# Substitutions in a nanobody directed at the methyltransferase RsmD

The surface covered by the binder consists of a short strand and the helices and loops around it, and it carries both nonpolar and acidic side chains. It belongs to RsmD, the 16S rRNA (guanine(966)-N(2))-methyltransferase of Gammaproteobacteria, of which the sequence here may represent only a part. The binder is a nanobody (VHH) of 119 residues.

Target sequence: MGGQWRGRKLPVPDSPGLRPTTDRVRETLFNWLAPVIVDAQCLDCFAGSGALGLEALSRYAAGATLIEMDRAVSQQLIKNLATLKAGNARVVNSNAMSFLAQKGTPHNIVFVDPPFRRGLLEETINLLEDNGWLA

Starting nanobody: QVQLVESGGGLVQAGGTLKLSCAASGSISSFNRMAWYRQAPGKQRELVASITRSGRTKYADSVKGRFTISKDNAENTLYLRMNSLKPEDTAVYYCKALRLELGPLSPYWGQGTQVTVSS

In silico complex, binder last:
Amino acid sequence: MGGQWRGRKLPVPDSPGLRPTTDRVRETLFNWLAPVIVDAQCLDCFAGSGALGLEALSRYAAGATLIEMDRAVSQQLIKNLATLKAGNARVVNSNAMSFLAQKGTPHNIVFVDPPFRRGLLEETINLLEDNGWLA
Amino acid sequence: QVQLVESGGGLVQAGGTLKLSCAASGSISSFNRMAWYRQAPGKQRELVASITRSGRTKYADSVKGRFTISKDNAENTLYLRMNSLKPEDTAVYYCKALRLELGPLSPYWGQGTQVTVSS
């Protein structure tokens, strides 16, 4: 990770469909986000290992909500947040479609990186806009 | 990046018609969703209408039956046709587009165009 947690290594569960994000891809993305990440409220809809949501927090986002359906992955995310003492984050162990169907609060930056499943991207974007999850 | 520029606003009498345009500096076929928002003085910005890449539309209850959202991918332009205008439709109208980048869903906003409906 870059930012305040540079060089930290965290356990990642070996879960089907969990894909790694390389340091280079993550660094490139967050260099692009640099003008807007500080103090941003972030939502990571398909958190997985938390590569995106944790990087946002490391880069001084105001907060992050990480949605992860897999219980074991979710529990590891909770443990990793505790290790980092990240009080401005929460993990939601839920299906993203079910969670986003509720009335939301605006977020400045929303990550949508779903697993291999057709139609999930478009449905997620519709729920985000329709239910007030985007700033 | 992508720029959105609204036009077509102005002063119109109640019952009148206006057509707003939002010209994009790039291809709108890449946007996952486009929308019109409006903000009246002293009020929060509100969704007026939206359209998905596949053409599915949604409307605020206050404009259903009077307003029509559409897009022209060849002209890279989003439209809002506003019929039967009322004084309460007076607002600055904003074009919004959403595109999935390398992970984040990126919103793009126009600068707005004023619509004033006189009685």

Numbering runs sequentially along each chain and follows no antibody scheme. All structures and binding outcomes are computed, and none has been checked by experiment. Each round modifies the best design so far, beginning with a nanobody that the model cannot place reliably on the target.

## Round 1

The substitution is L to Q at position 98, in CDR3, where no contacts can yet be assigned. When it is introduced, the complex with the target is predicted to be weaker, and the starting design stays. The placement remains uncertain, so no structural explanation is available.

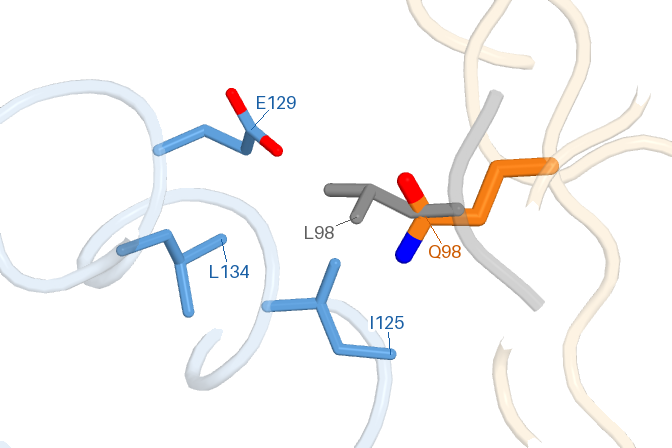
L to Q at position 98, with the old side chain in gray, the new one in orange and target I125, E129 and L134 in blue. In every panel, a dashed line is a polar contact in that particular model; the description keeps to bonds found in a majority of the models.

## Round 2

CDR3 receives L to V at position 102, another leucine with undefined partners. With this substitution, the modelled binder may well bind the target less avidly, and leucine remains. Neither version settles into a dependable orientation, which leaves the cause open.

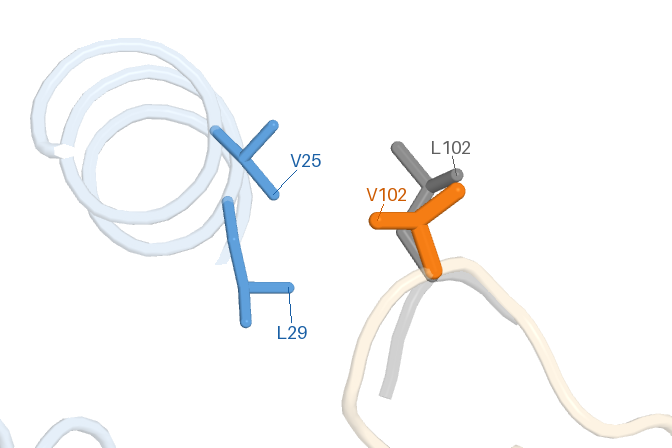
L to V at position 102, with target V25 and L29.

## Round 3

The substitution is R to S at position 53, in CDR2, where the arginine has no established contacts. Per the model, it probably enhances recognition of the target, and it is carried forward. The nanobody now has a defined placement, in which S53 only grazes target E122. The benefit therefore seems to come from removing a long side chain that may have obstructed docking.

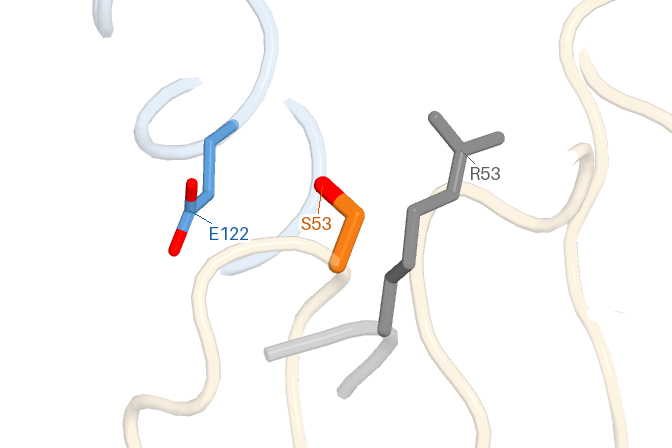
R to S at position 53, with target E122.

## Round 4

L to G at position 102 removes a side chain that lightly brushes target V25 and L29. When it is introduced, the predicted complex is much tighter, and glycine is kept. G102 makes only marginal contact with target L29, so direct contacts do not explain the gain. Glycine may permit a CDR3 conformation that leucine, and the valine tried earlier, disfavor.

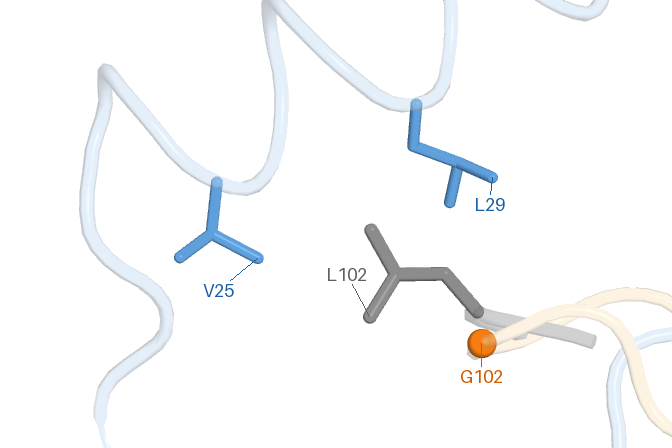
L to G at position 102, with target V25 and L29.

## Round 5

P to L at position 104 replaces a CDR3 proline resting against target L29 and F111. With leucine, the modelled binder may well bind more avidly, and the substitution is retained. L104 keeps these partners and reaches target L33, while binder R33 gains a hydrogen bond to target N126. The longer side chain probably fills the nonpolar patch between helix and strand more completely.

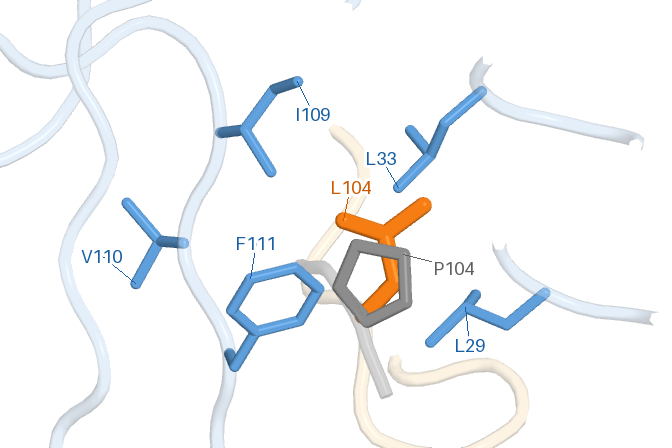
P to L at position 104, with target L29, L33, I109, V110 and F111.

## Round 6

The substitution is L to I at position 105, in CDR3. The leucine forms a backbone hydrogen bond with target V110 and lies against target V112, I125 and L134. Per the model, isoleucine probably impairs recognition, so leucine stays. I105 preserves the backbone bond but loses target L134, and binder R33 loses its bond to target N126. Since the two side chains are isomers, the site appears sensitive to where the chain branches.

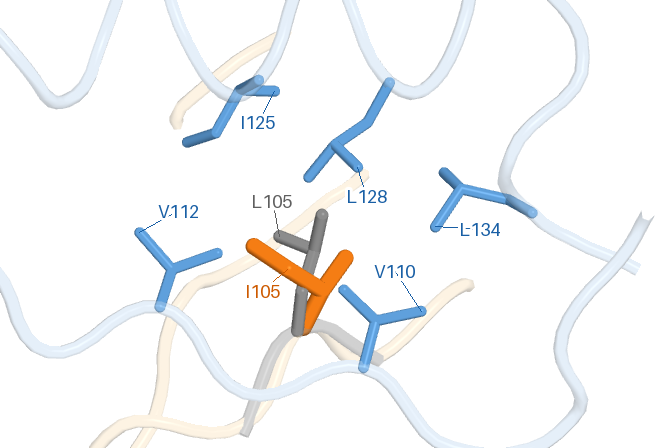
L to I at position 105, with target V110, V112, I125, L128 and L134.

## Round 7

S to A at position 54 replaces a CDR2 serine hydrogen-bonded to target E122. When it is introduced, the computed complex is about as tight as before, and serine is kept. A54 scarcely reaches target E122, while binder L104 picks up target W32. Either the hydrogen bond contributes little, or the added packing offsets its loss.

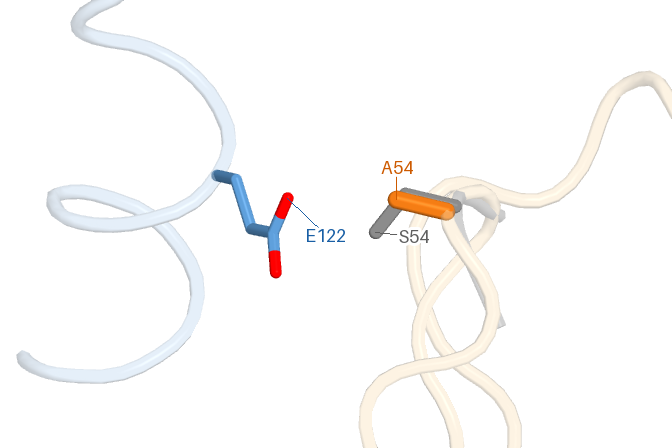
S to A at position 54, with target E122.

## Round 8

S to N at position 53 alters the serine that skims target E122. With asparagine, the binder is expected to bind much as before, and the best design so far is unchanged. N53 is just as peripheral to target E122. This position seems to accept modest, neutral side chains more readily than arginine.

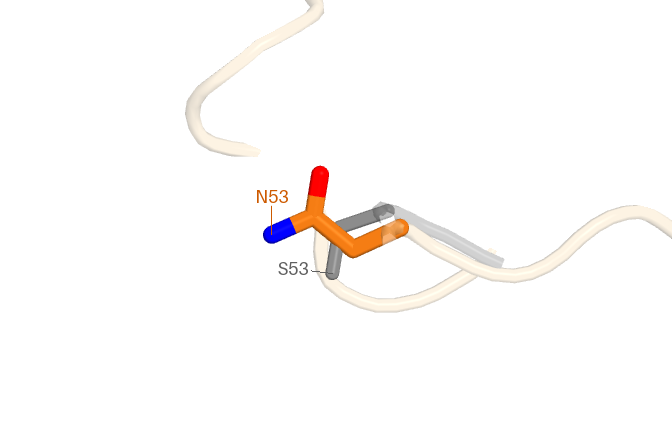
S to N at position 53, with no target residue near enough to be drawn.

## Round 9

N to D at position 32 changes a CDR1 residue that leans on target I125. Per the model, the substitution probably impairs recognition, and it is dropped. D32 still contacts target I125, so lost packing is not the explanation. A negative charge may be costly beside this nonpolar residue, on a helix already rich in acidic groups.

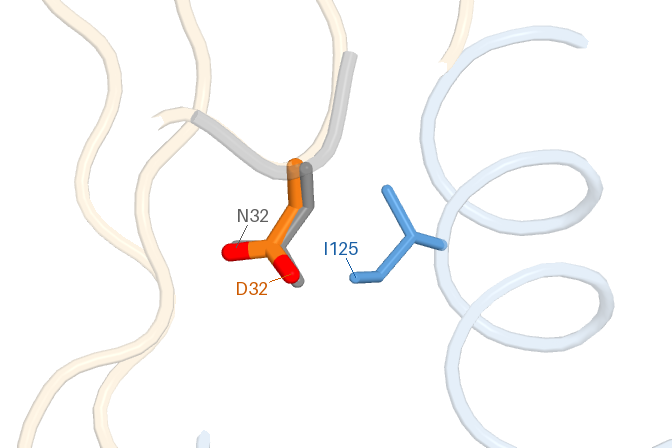
N to D at position 32, with target I125.

## Round 10

The substitution is G to D at position 103, where the CDR3 backbone hydrogen-bonds to that of target V112. When it is introduced, the predicted complex is weaker, and glycine stays.

D103 keeps the bond and contacts target L52 and D113, bringing like charges together. Binder Y37 gains contact with target E129 and binder R56 forms a salt bridge with target E123, but binder L100 loses target V112. Repulsion from target D113 plausibly outweighs the additions.

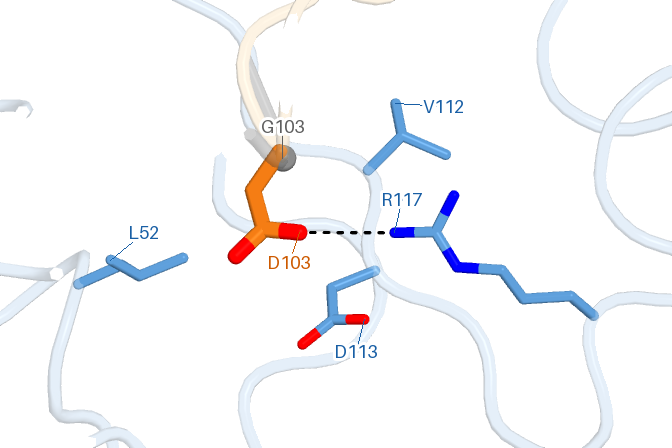
G to D at position 103, with target L52, V112, D113 and R117.

## Round 11

This round combines M to I at position 34, in CDR1, with L to V at position 100, in CDR3. M34 has no persistent target contact, whereas L100 sits against target V112 and L121. With the pair, the modelled binder may well bind more avidly, and both are carried forward.

I34 likewise has no lasting partner on the target. V100 contacts target L121 and I125, and binder L98 now also meets target I125. Closer packing around that helix may help, as may an internal effect of I34, but the contributions cannot be separated.

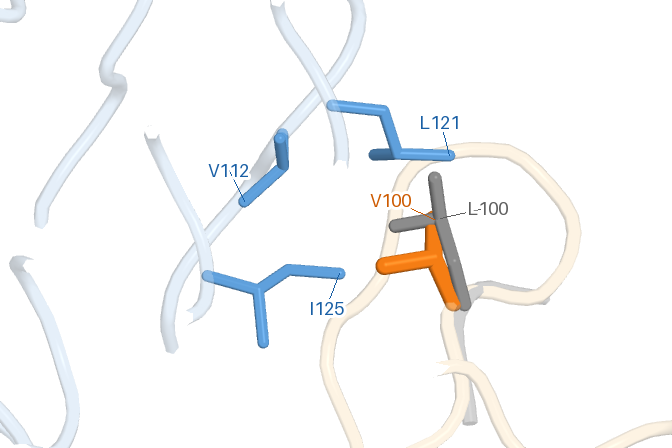
L to V at position 100, with target V112, L121 and I125.

## Round 12

G to N at position 103 accompanies L to I at position 104. G103 pairs with the backbone of target V112, and L104 contacts target L29, L33 and F111. Per the model, the pair probably leaves recognition about the same, and neither is adopted.

N103 keeps the backbone bond and touches target D113, while I104 adds target I109 to the earlier partners. Binder V100 loses target I125. The result fits charge being the difficulty with aspartate at position 103, although the paired substitutions could mask each other.

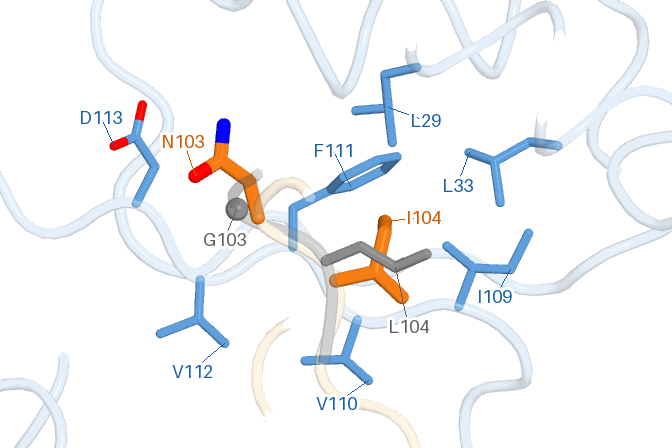
G to N at position 103 and L to I at position 104, with target L29, L33 and I109 through D113.

## Round 13

G to F at position 103 places an aromatic ring on the residue paired with target V112. When it is introduced, the predicted tightness of the complex is essentially unchanged, and glycine remains. F103 retains the backbone bond and reaches target V25, L52 and D113. However, binder V100 loses target L121 and I125, and binder L104 loses target L29. The ring apparently fits at the expense of neighboring packing.

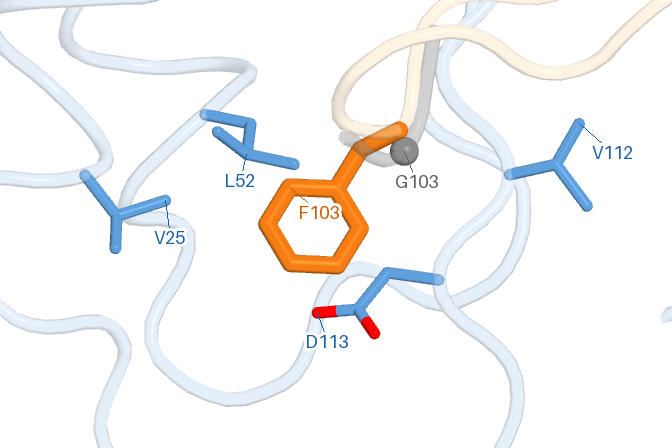
G to F at position 103, with target V25, L52, V112 and D113.

## Round 14

T to W at position 52 replaces a CDR2 threonine that lies against target E122 and hydrogen-bonds to it. With tryptophan, the modelled binder may well bind far less avidly, and threonine stays.

W52 spreads over target E122, I125 and N126 without the hydrogen bond, and binder R56 gains contact with target E122. Meanwhile binder N32 loses target I125, and binder R33 loses its bond to target N126 and its packing against target E129. The bulky ring probably displaces CDR1 from the helix.

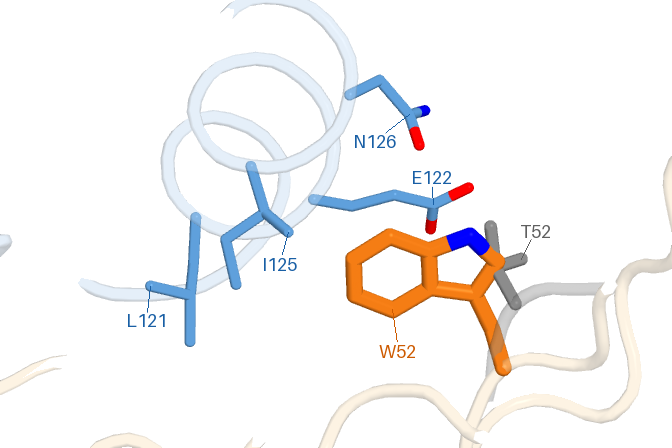
T to W at position 52, with target L121, E122, I125 and N126.

## Round 15

The substitution is K to Y at position 96, in CDR3, where lysine lies along target E129 and forms a salt bridge with it. Per the model, tyrosine probably impairs recognition severely, and lysine is kept.

Y96 still contacts target E129 but offers a neutral hydrogen bond. Binder R33 now forms a salt bridge with that glutamate, binder N32 gains target L121, and binder V100 loses target I125. The rearrangement seems a poor replacement for a positive charge at position 96.

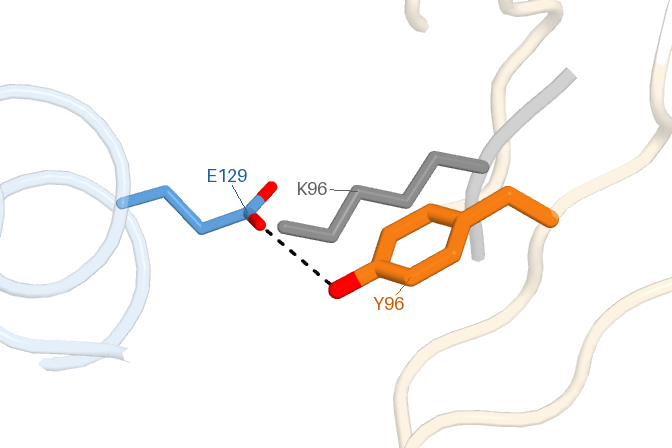
K to Y at position 96, with target E129.

## The final design

The best design overall comes from round 11, with a confidently modelled interface and predicted binding far better than at the start. It carries M to I at position 34, R to S at position 53, L to V at position 100, L to G at position 102 and P to L at position 104.

Final nanobody: QVQLVESGGGLVQAGGTLKLSCAASGSISSFNRIAWYRQAPGKQRELVASITSSGRTKYADSVKGRFTISKDNAENTLYLRMNSLKPEDTAVYYCKALRVEGGLLSPYWGQGTQVTVSS

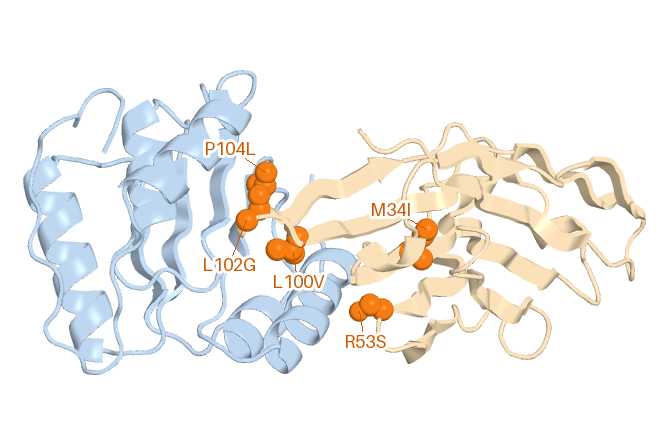
The whole final complex, with the target in pale blue, the binder in pale orange and side chains that differ from the start as orange spheres.

## What the target asks of a binder

The predictions favor a CDR3 that pairs with the target strand, through backbone hydrogen bonds from binder G103 to target V112 and from binder L105 to target V110. Aliphatic side chains surround this pairing. Binder L104 covers target L29, L33 and F111, binder L105 reaches target I125, L128 and L134, and binder L98 and V100 converge on target I125. Glycine is strongly preferred at binder position 102.

Along the acidic helix, the predictions favor positive charges and compact hydrogen-bonding groups. Binder K96 forms a salt bridge with target E129, which also accepts a hydrogen bond from framework Y37. Binder R33 and K58 pair with target D130, and binder T52 and S54 hydrogen-bond to target E122, although alanine is tolerated at position 54.

On the binder, the predictions argue against aspartate at positions 32 and 103, arginine at 53 and isoleucine at 105. They argue most strongly against crowding position 52 with tryptophan or exchanging the lysine at position 96 for tyrosine.